The target is a bacterial lipopolysaccharide 1,6-galactosyltransferase, possibly just one domain of the enzyme.

Target sequence: MKIAFIGEAVSGFGGMETVISNVIYTFENSSPKINCEMFFFCRNDKMDKAWLKEIKYAQSFSNIKLSFLRRAKHVYNFSQWLKETSPDIVICIDVISCLYANKARKKSGKQFTIFSWPHFSLDHKKHAECITYADYHLAISSGIKEQMMARGISAQKY

The site combines a helix face (target V19 to F27), a loop containing S30 and P32, and hydrophobic strand residues such as I89 and F115. It continues across Y136 and L138 to K145, Q156 and Y158. The binder is a 63-residue, three-helix miniprotein.

Starting binder: NERIELLQEPQRLLRLGGRMAIEIAHFYLMIAKAERDRSPDHPDADEIRRMIARGDRLMEAAQ

In silico complex, binder last:
């Protein structure tokens, strides 16, 4: 089994990077092993990479000013990576990545399952509606679970 | 069967306990549910459903 964790460039220090690293470590030490990779949607190559250590990763670079064109380039780049990588599951660490995964799934012709895994409250998050592009959802707290329910996500999906 | 072997991980993790172990056990169970829905005609579908149901009960007891 192969799982891809995807998100926009992570430039902050904190618990999210530690949680992701611990989850990936646990999956890769499973029996049978789950192979994990990361994919990042970046404007440039300034993302901090030290926390990744031995985690296999790739990046899409797009700095186009018009947001729809910038995002279309990310979708194209990710779709090419999906054709080469063929993950079984894609886990989105932020809300906009759910949109990228949904669009790139169609463009690549791949049939992976999309999970949202939001680490922050959805109530004050730009593009929070994008979580509906995912097939399933990983609610990290009862608060996020309630926010997903309020957005019409079926109880069987979280 | 690889799916059956992976479904041992939630039970092991929930016996160990702790917040991180519970969250990772939830990941394994949600992945298994998604795969169940994608492959309803899997030869071991009944065993997979039973192991998921056991994992759900253990998750509920651990919270």
């Amino acid at each position: 089994m192969k799982i891809a964790f995807i998100g926009e460039a992570v430039s902050g220090f904190g618990g999210m990077e530690t949680v992701i690293s611990n989850v990936i470590y646990t999956f890769e030490n499973s029996s049978p092993k789950i192979n994990c990779e990361m994919f990042f949607f970046c404007r440039n190559d300034k993302m901090d990479k030290a926390w990744l250590k031995e985690i296999k990763y790739a990046q899409s670079f797009s700095n186009i000013k018009l947001s729809f064109l910038r995002r279309a380039k990310h979708v194209y780049n990710f779709s090419q990576w999906l054709k080469e990588t063929s993950p079984d599951i894609v886990i989105c660490i932020d809300v906009i990545s759910c949109l990228y995964a949904n669009k790139a799934r169609k463009k690549s012709g791949k049939q992976f399952t999309i999970f949202s895994w939001p680490h922050f409250s959805l109530d004050h998050k730009k593009h929070a509606e994008c979580i509906t592009y995912a097939d399933y959802h990983l609610a990290i707290s009862s608060g996020i679970k309630e926010q997903m329910m309020a957005r019409g996500i079926s109880a069987q999906k979280y | 069967n690889e799916r059956i072997e992976l479904l041992q991980e939630p039970q092991r993790l929930l016996r160990l306990g702790g917040r991180m172990a519970i969250e990772i056990a939830h990941f394994y169970l949600m992945i298994a549910k998604a795969e169940r829905d994608r492959s309803p005609d899997h030869p071991d579908a009944d065993e997979i459903r039973r192991m998921i149901a056991r994992g759900d009960r253990l998750m509920e007891a651990a919270q």

All structures and outcomes here are a structural model's predictions, plausible but untested by experiment. Each design is compared with its parent, the best design up to that point. Substitutions are always in the binder.

## Design 1: L6V, D37E

Binder L6, in helix 1, rests against target P32 and I34, while loop residue D37 hydrogen-bonds to target Y136. With both substitutions, computed binding goes down. E37 keeps the hydrogen bond and binder K33 gains one to the target Q156 backbone, but V6 and binder E2 lose their hold on the P32 loop. Valine may be too short to reach it.

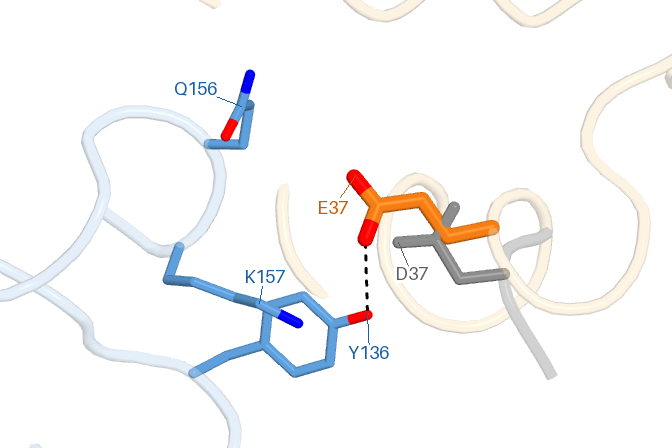
D37E near target Y136, Q156 and K157, with the old side chain gray, the new one orange and target residues blue. The close-ups each come from a single predicted structure, whose polar contacts are dashed; some don't hold up in repeat predictions, and the text doesn't count them.

## Design 2: A34V

Binder A34, in helix 2, lies against target F115 and Y136. Valine here is disfavored by the calculation, which no longer places the binder reliably. The aromatic rings probably leave little room for a branched side chain.

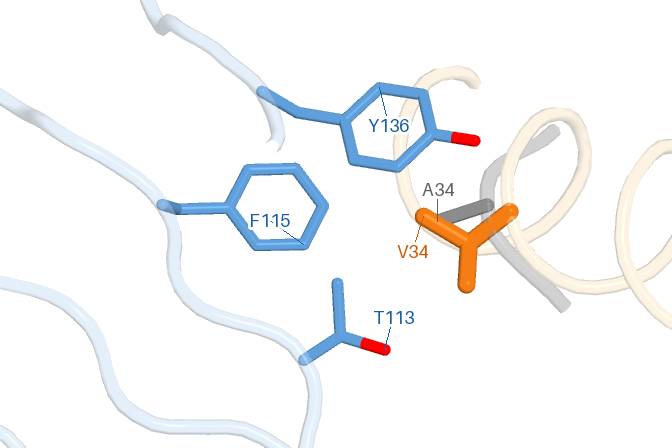
A34V beside target T113, F115 and Y136.

## Design 3: M20Q, I24V, F27L

In helix 2, M20 contacts target V19 and N22, I24 contacts target T26, and F27 sits among target V23, F27, W117 and L138. The variant is expected to be a much weaker binder. Its position on the target is uncertain, and the loss cannot be assigned to any one substitution.

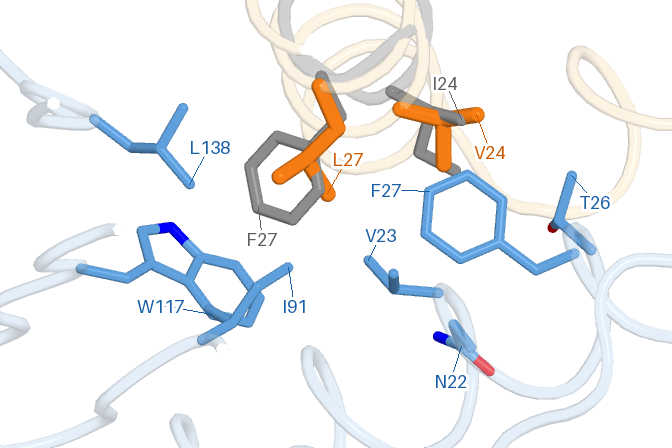
F27L and I24V with target V23, T26, F27, W117 and L138.

## Design 4: L6I, Y28H

Binder L6 meets target P32 and I34; Y28, in helix 2, lies on target F27 and hydrogen-bonds to S30. This design is less likely to bind, by the model, and has no well-defined placement. Histidine may not span both of tyrosine's partners, though the altered shape at position 6 could also matter.

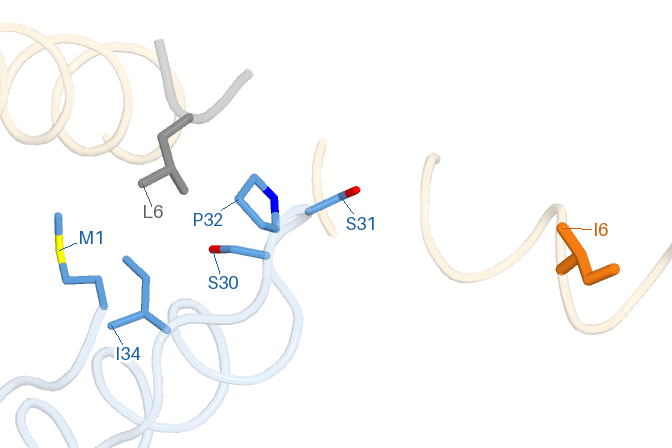
L6I overlaid on the parent's pose, near target P32 and I34.

## Design 5: H26R, K33W

In helix 2, H26 only grazes target A139, and K33 target Y136. The modelled interface improves, and this design becomes the parent. W33 hydrogen-bonds to the target Q156 backbone, and R26 reaches lightly toward L138, A139 and Y158. Binder D37 gains a salt bridge with target K157 and R38 meets T113, although L6 slips off P32. The larger side chains probably engage more of this edge of the site, but their contributions are not separated.

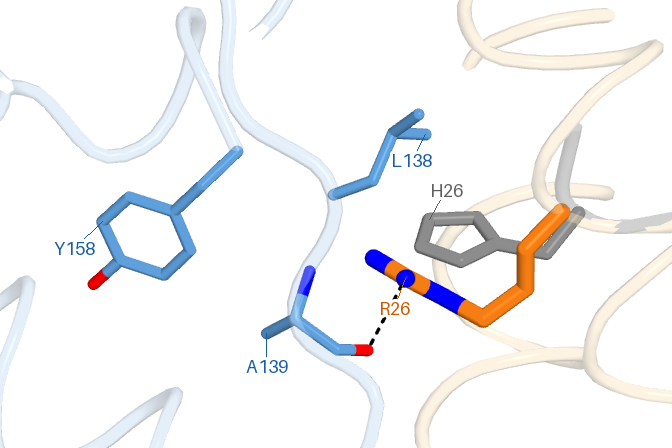
H26R near target L138, A139 and Y158.

## Design 6: Y28Q, R38F

Binder Y28 contacts target F27 and I34 and hydrogen-bonds to S30; loop residue R38 hydrogen-bonds to target T113. Computed binding drops sharply, leaving no dependable model of the complex. Glutamine lacks the ring and phenylalanine cannot make the hydrogen bond, so either could be responsible.

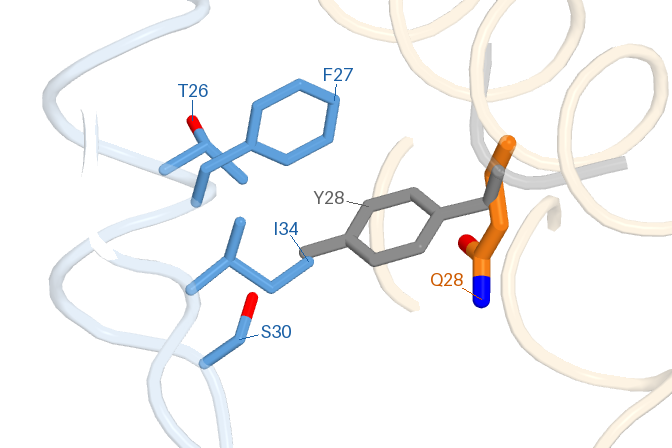
Y28Q overlaid on the parent's pose, beside target F27, S30 and I34.

## Design 7: F27A

Binder F27 is surrounded by target F5, V23, F27, I91, W117 and L138. Alanine is favored by the calculation and is carried forward. A27 only brushes target F27 and L138, while binder I31 now reaches target F27 and R38 loses its packing against T113. Contacts alone do not explain the gain; perhaps removing the ring lets helix 2 seat more comfortably.

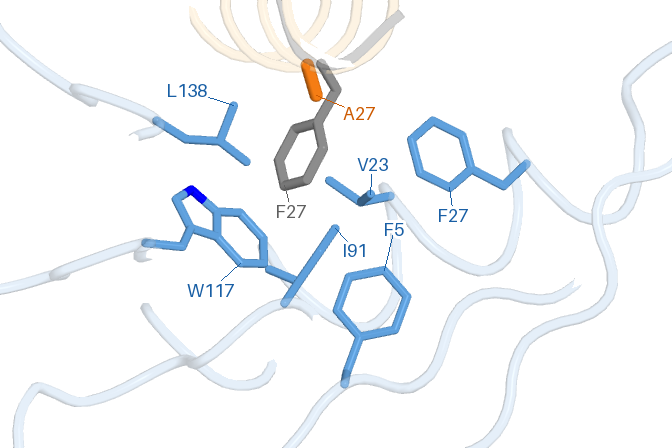
F27A among target F5, V23, F27, I91, W117 and L138.

## Design 8: I31A, D56E

Binder I31, in helix 2, nestles against target M1, F27, I89 and F115. D56, in helix 3, forms a salt bridge with target K145. The modelled interface deteriorates badly, and the binder's placement becomes unclear. Since glutamate keeps the charge, lost hydrophobic bulk at position 31 is the likelier cause.

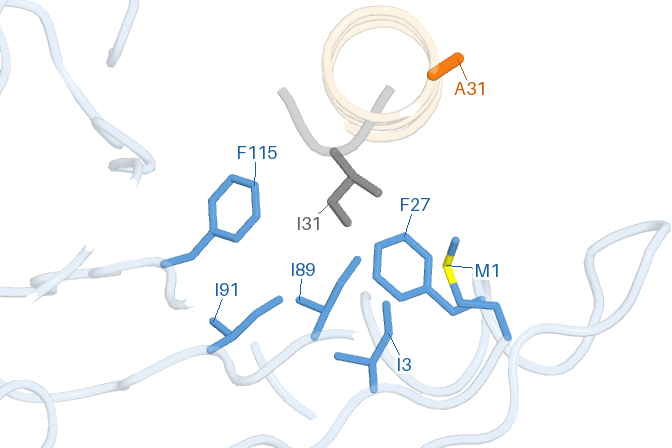
I31A overlaid on the parent's pose, near target M1, F27, I89 and F115.

## Design 9: M20F, R26I

Binder M20 touches target V19 and N22, and in this parent R26 hydrogen-bonds to the target Y158 backbone. The pair is strongly disfavored by the calculation, with no settled binding mode. Isoleucine cannot supply that bond, and a rigid ring may fit poorly at position 20.

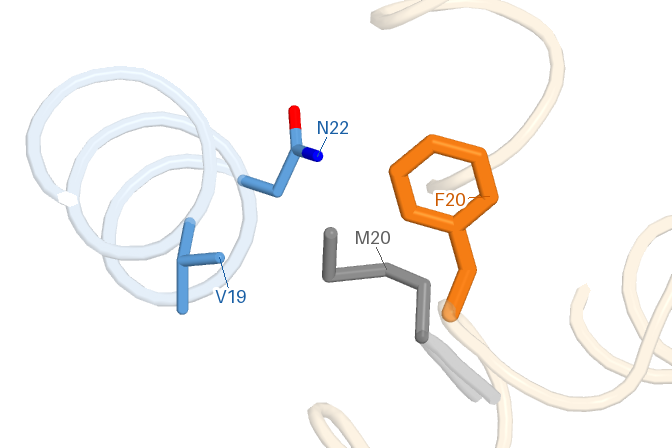
M20F beside target V19 and N22.

## Design 10: I24V, R26T, Y28L

Binder I24 lies along target N22, V23 and T26, R26 bonds to the Y158 backbone, and Y28 engages target F27 and S30. The result is far less likely to bind, by the model, which cannot position it with confidence. Each replacement is smaller, so helix 2 may lose support on both sides.

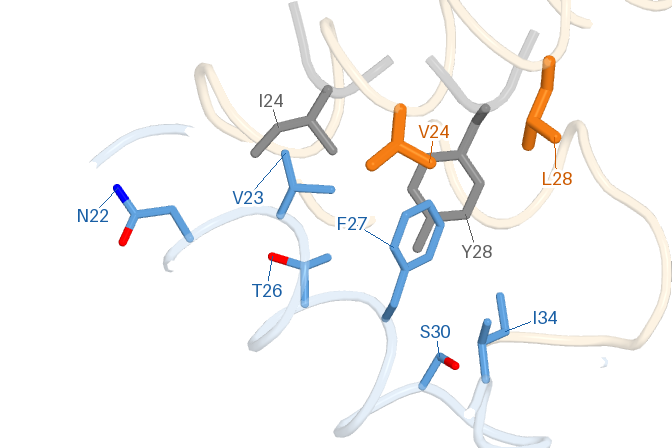
I24V and Y28L with target N22, V23, T26, F27 and S30.

## Design 11: M20I, M30K, I31P

Binder M20 meets target V19 and N22, M30 covers L138 and Y158, and I31 fills the patch around I89 and F115. Computed binding falls steeply, and the docking is unreliable. Proline probably disrupts helix 2, while lysine brings a charge onto a hydrophobic surface.

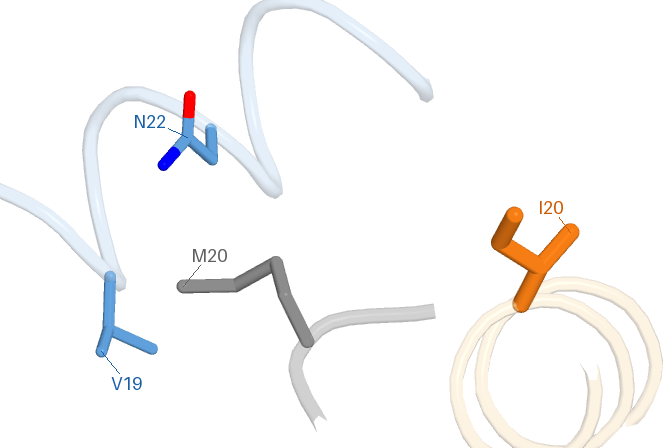
M20I overlaid on the parent's pose, near target V19 and N22.

## Design 12: A27K, E35I

In helix 2, A27 lightly touches target F27 and L138, and E35 has no consistent partner. A much weaker binder is expected, and no clear arrangement emerges. Burying lysine in this hydrophobic pocket is probably costly, although E35I may contribute.

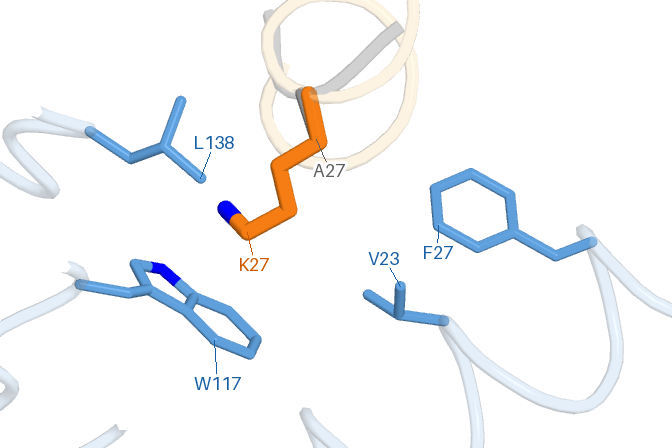
A27K among target V23, F27, W117 and L138.

## Design 13: M30I

Binder M30 lies across target L138 and Y158. With isoleucine alone, the modelled interface deteriorates severely and the binder's location is uncertain. Hydrophobicity is apparently not enough: the spot seems to need methionine's long, flexible, unbranched chain.

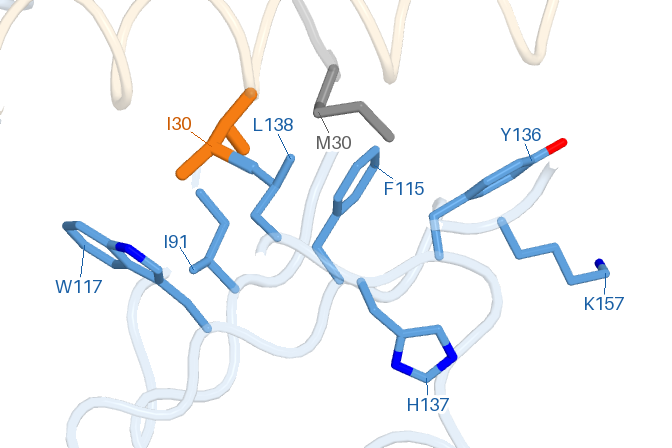
M30I near target F115, Y136, L138 and K157.

## Design 14: L16E, M20Q, D37E

Binder M20 contacts target V19 and N22, while L16 (helix 1) and D37 have no lasting target contact in this parent. Computed binding goes up, making this the new parent. Q20 hydrogen-bonds to target N22, a natural pairing of amides, while E16 and E37 stay free. Binder A27 settles onto target L138, and R36 hydrogen-bonds to Y136. The new bond at position 20 may help, but it is not tested alone, and M20Q also appears in the disfavored design 3.

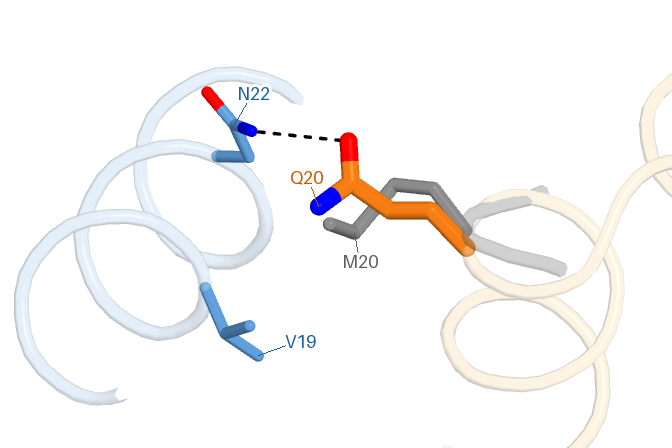
M20Q beside target V19 and N22.

## Design 15: E2Y

Binder E2, at the start of helix 1, makes no persistent target contact. Tyrosine gives a design that is less likely to bind, by the model. Y2 does reach target P32, but binder R36 loses its hydrogen bond to Y136. A new peripheral contact may not offset a loss elsewhere.

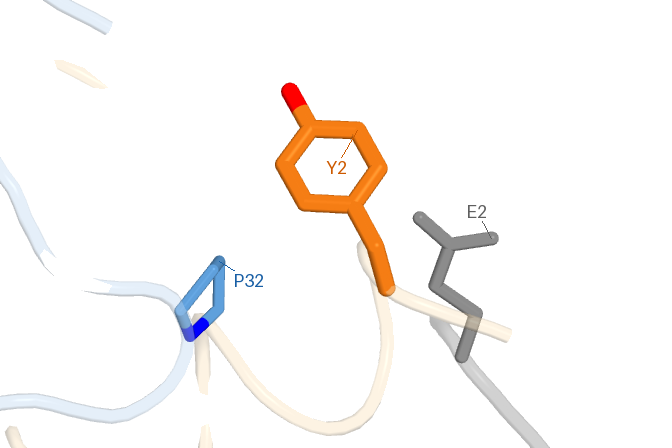
E2Y near target P32.

## Design 16: E2Y, E9Q

Binder E2 is free of the target, and E9, also in helix 1, skims target T26 and S30. The calculation disfavors the pair. Y2 finds no stable partner, and Q9 only grazes S30 and S31. Binder E5 gains contact with target P32 and E37 bonds to Y136, but the hydrogen bonds from E35 to T113 and R36 to Y136 disappear. Those losses may outweigh the gains.

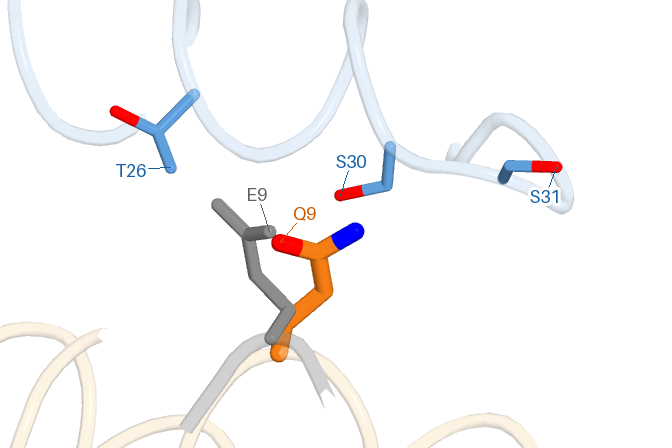
E9Q near target T26, S30 and S31.

## Design 17: I24E, E35K, D56E

Binder I24 rests on target V23 and T26, E35 now touches I89 and hydrogen-bonds to T113, and D56 pairs with K145. This is expected to be a far weaker binder, and its orientation is unresolved. A charge against V23 and a charge reversal beside T113 are both plausible causes.

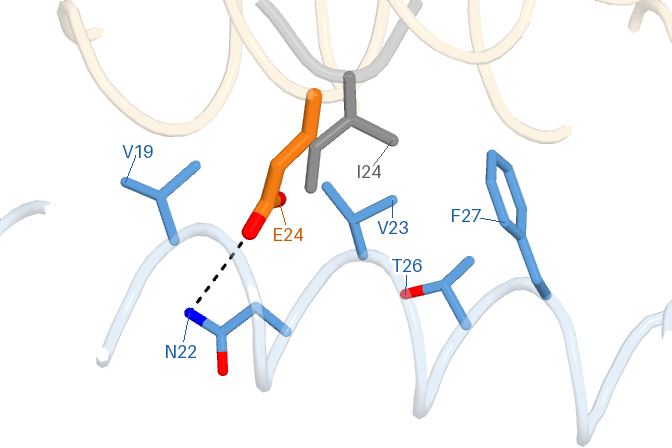
I24E facing target V19, N22, V23, T26 and F27.

## Design 18: E9I, E23Y, Q63R

Binder E9 skims target T26 and S30. E23, in helix 2, hydrogen-bonds to W117 and touches I140, while the terminal Q63 hydrogen-bonds to S142. The modelled interface deteriorates. I9 meets target S30, Y23 turns to V19, and R63 has no regular partner. Binder E35 gains target M1 but loses its T113 bond, A27 leaves L138, and R36 releases Y136. Trading hydrogen bonds for surface packing seems unprofitable here.

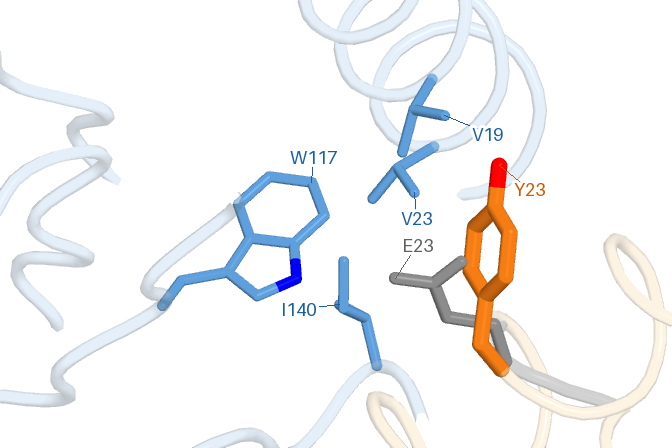
E23Y near target V19, V23, W117 and I140.

## Design 19: L6F, Q20R, R36A

Binder L6 touches target P32, Q20 hydrogen-bonds to N22, and loop residue R36 hydrogen-bonds to Y136. Computed binding goes down markedly, with no trustworthy placement. Alanine cannot bond to Y136, and the larger residues at positions 6 and 20 may fit poorly; these effects cannot be separated.

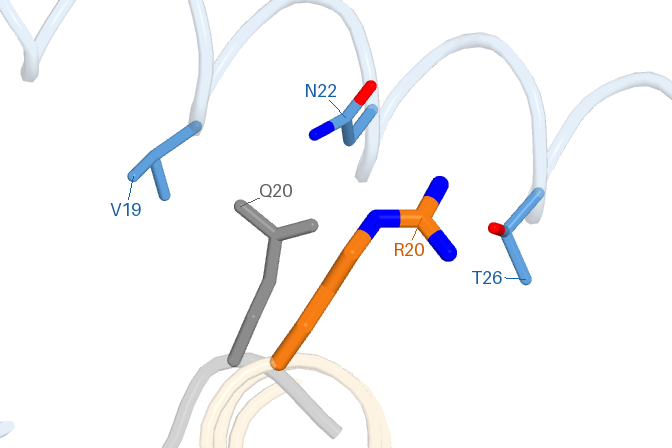
Q20R beside target V19, N22 and T26.

## What the predictions favor

Design 14 is the best overall. It carries L16E, M20Q, H26R, F27A, K33W and D37E, has a confidently modelled interface, and is predicted to bind far better than the starting design.

Final binder: NERIELLQEPQRLLREGGRQAIEIARAYLMIAWAERERSPDHPDADEIRRMIARGDRLMEAAQ

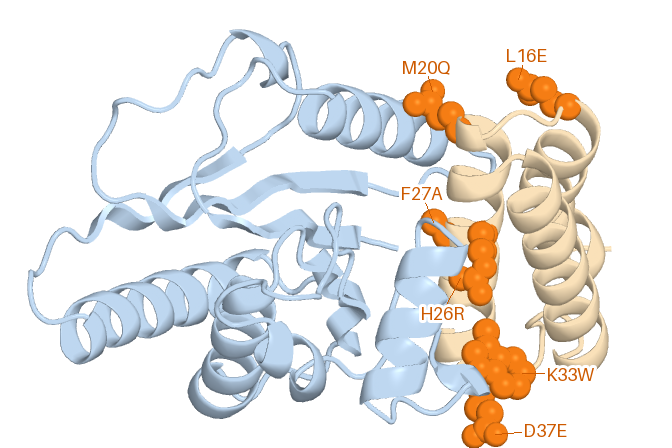
The final complex, with the target pale blue, the binder pale orange and side chains that differ from the start as orange spheres.

Helix 2 carries most of the interface. Single substitutions give the clearest lessons: the predictions favor alanine over phenylalanine at binder position 27, alanine over valine at 34 against target F115 and Y136, and methionine over isoleucine at 30 against L138 and Y158. Combined substitutions suggest keeping isoleucine at 24 and 31 for hydrophobic packing, and tyrosine at 28 for both target F27 and S30.

Around this core, the model favors side chains able to hydrogen-bond: binder Q20 to target N22, E23 to W117, R26 and W33 to the Y158 and Q156 backbones, E35 to T113 and R36 to Y136. Binder L6 holds target P32, while at the other end D56 pairs with K145 and Q63 with S142. The predictions argue against charges at binder positions 24, 27 and 30, proline within helix 2, and peripheral packing gained at the expense of these hydrogen bonds.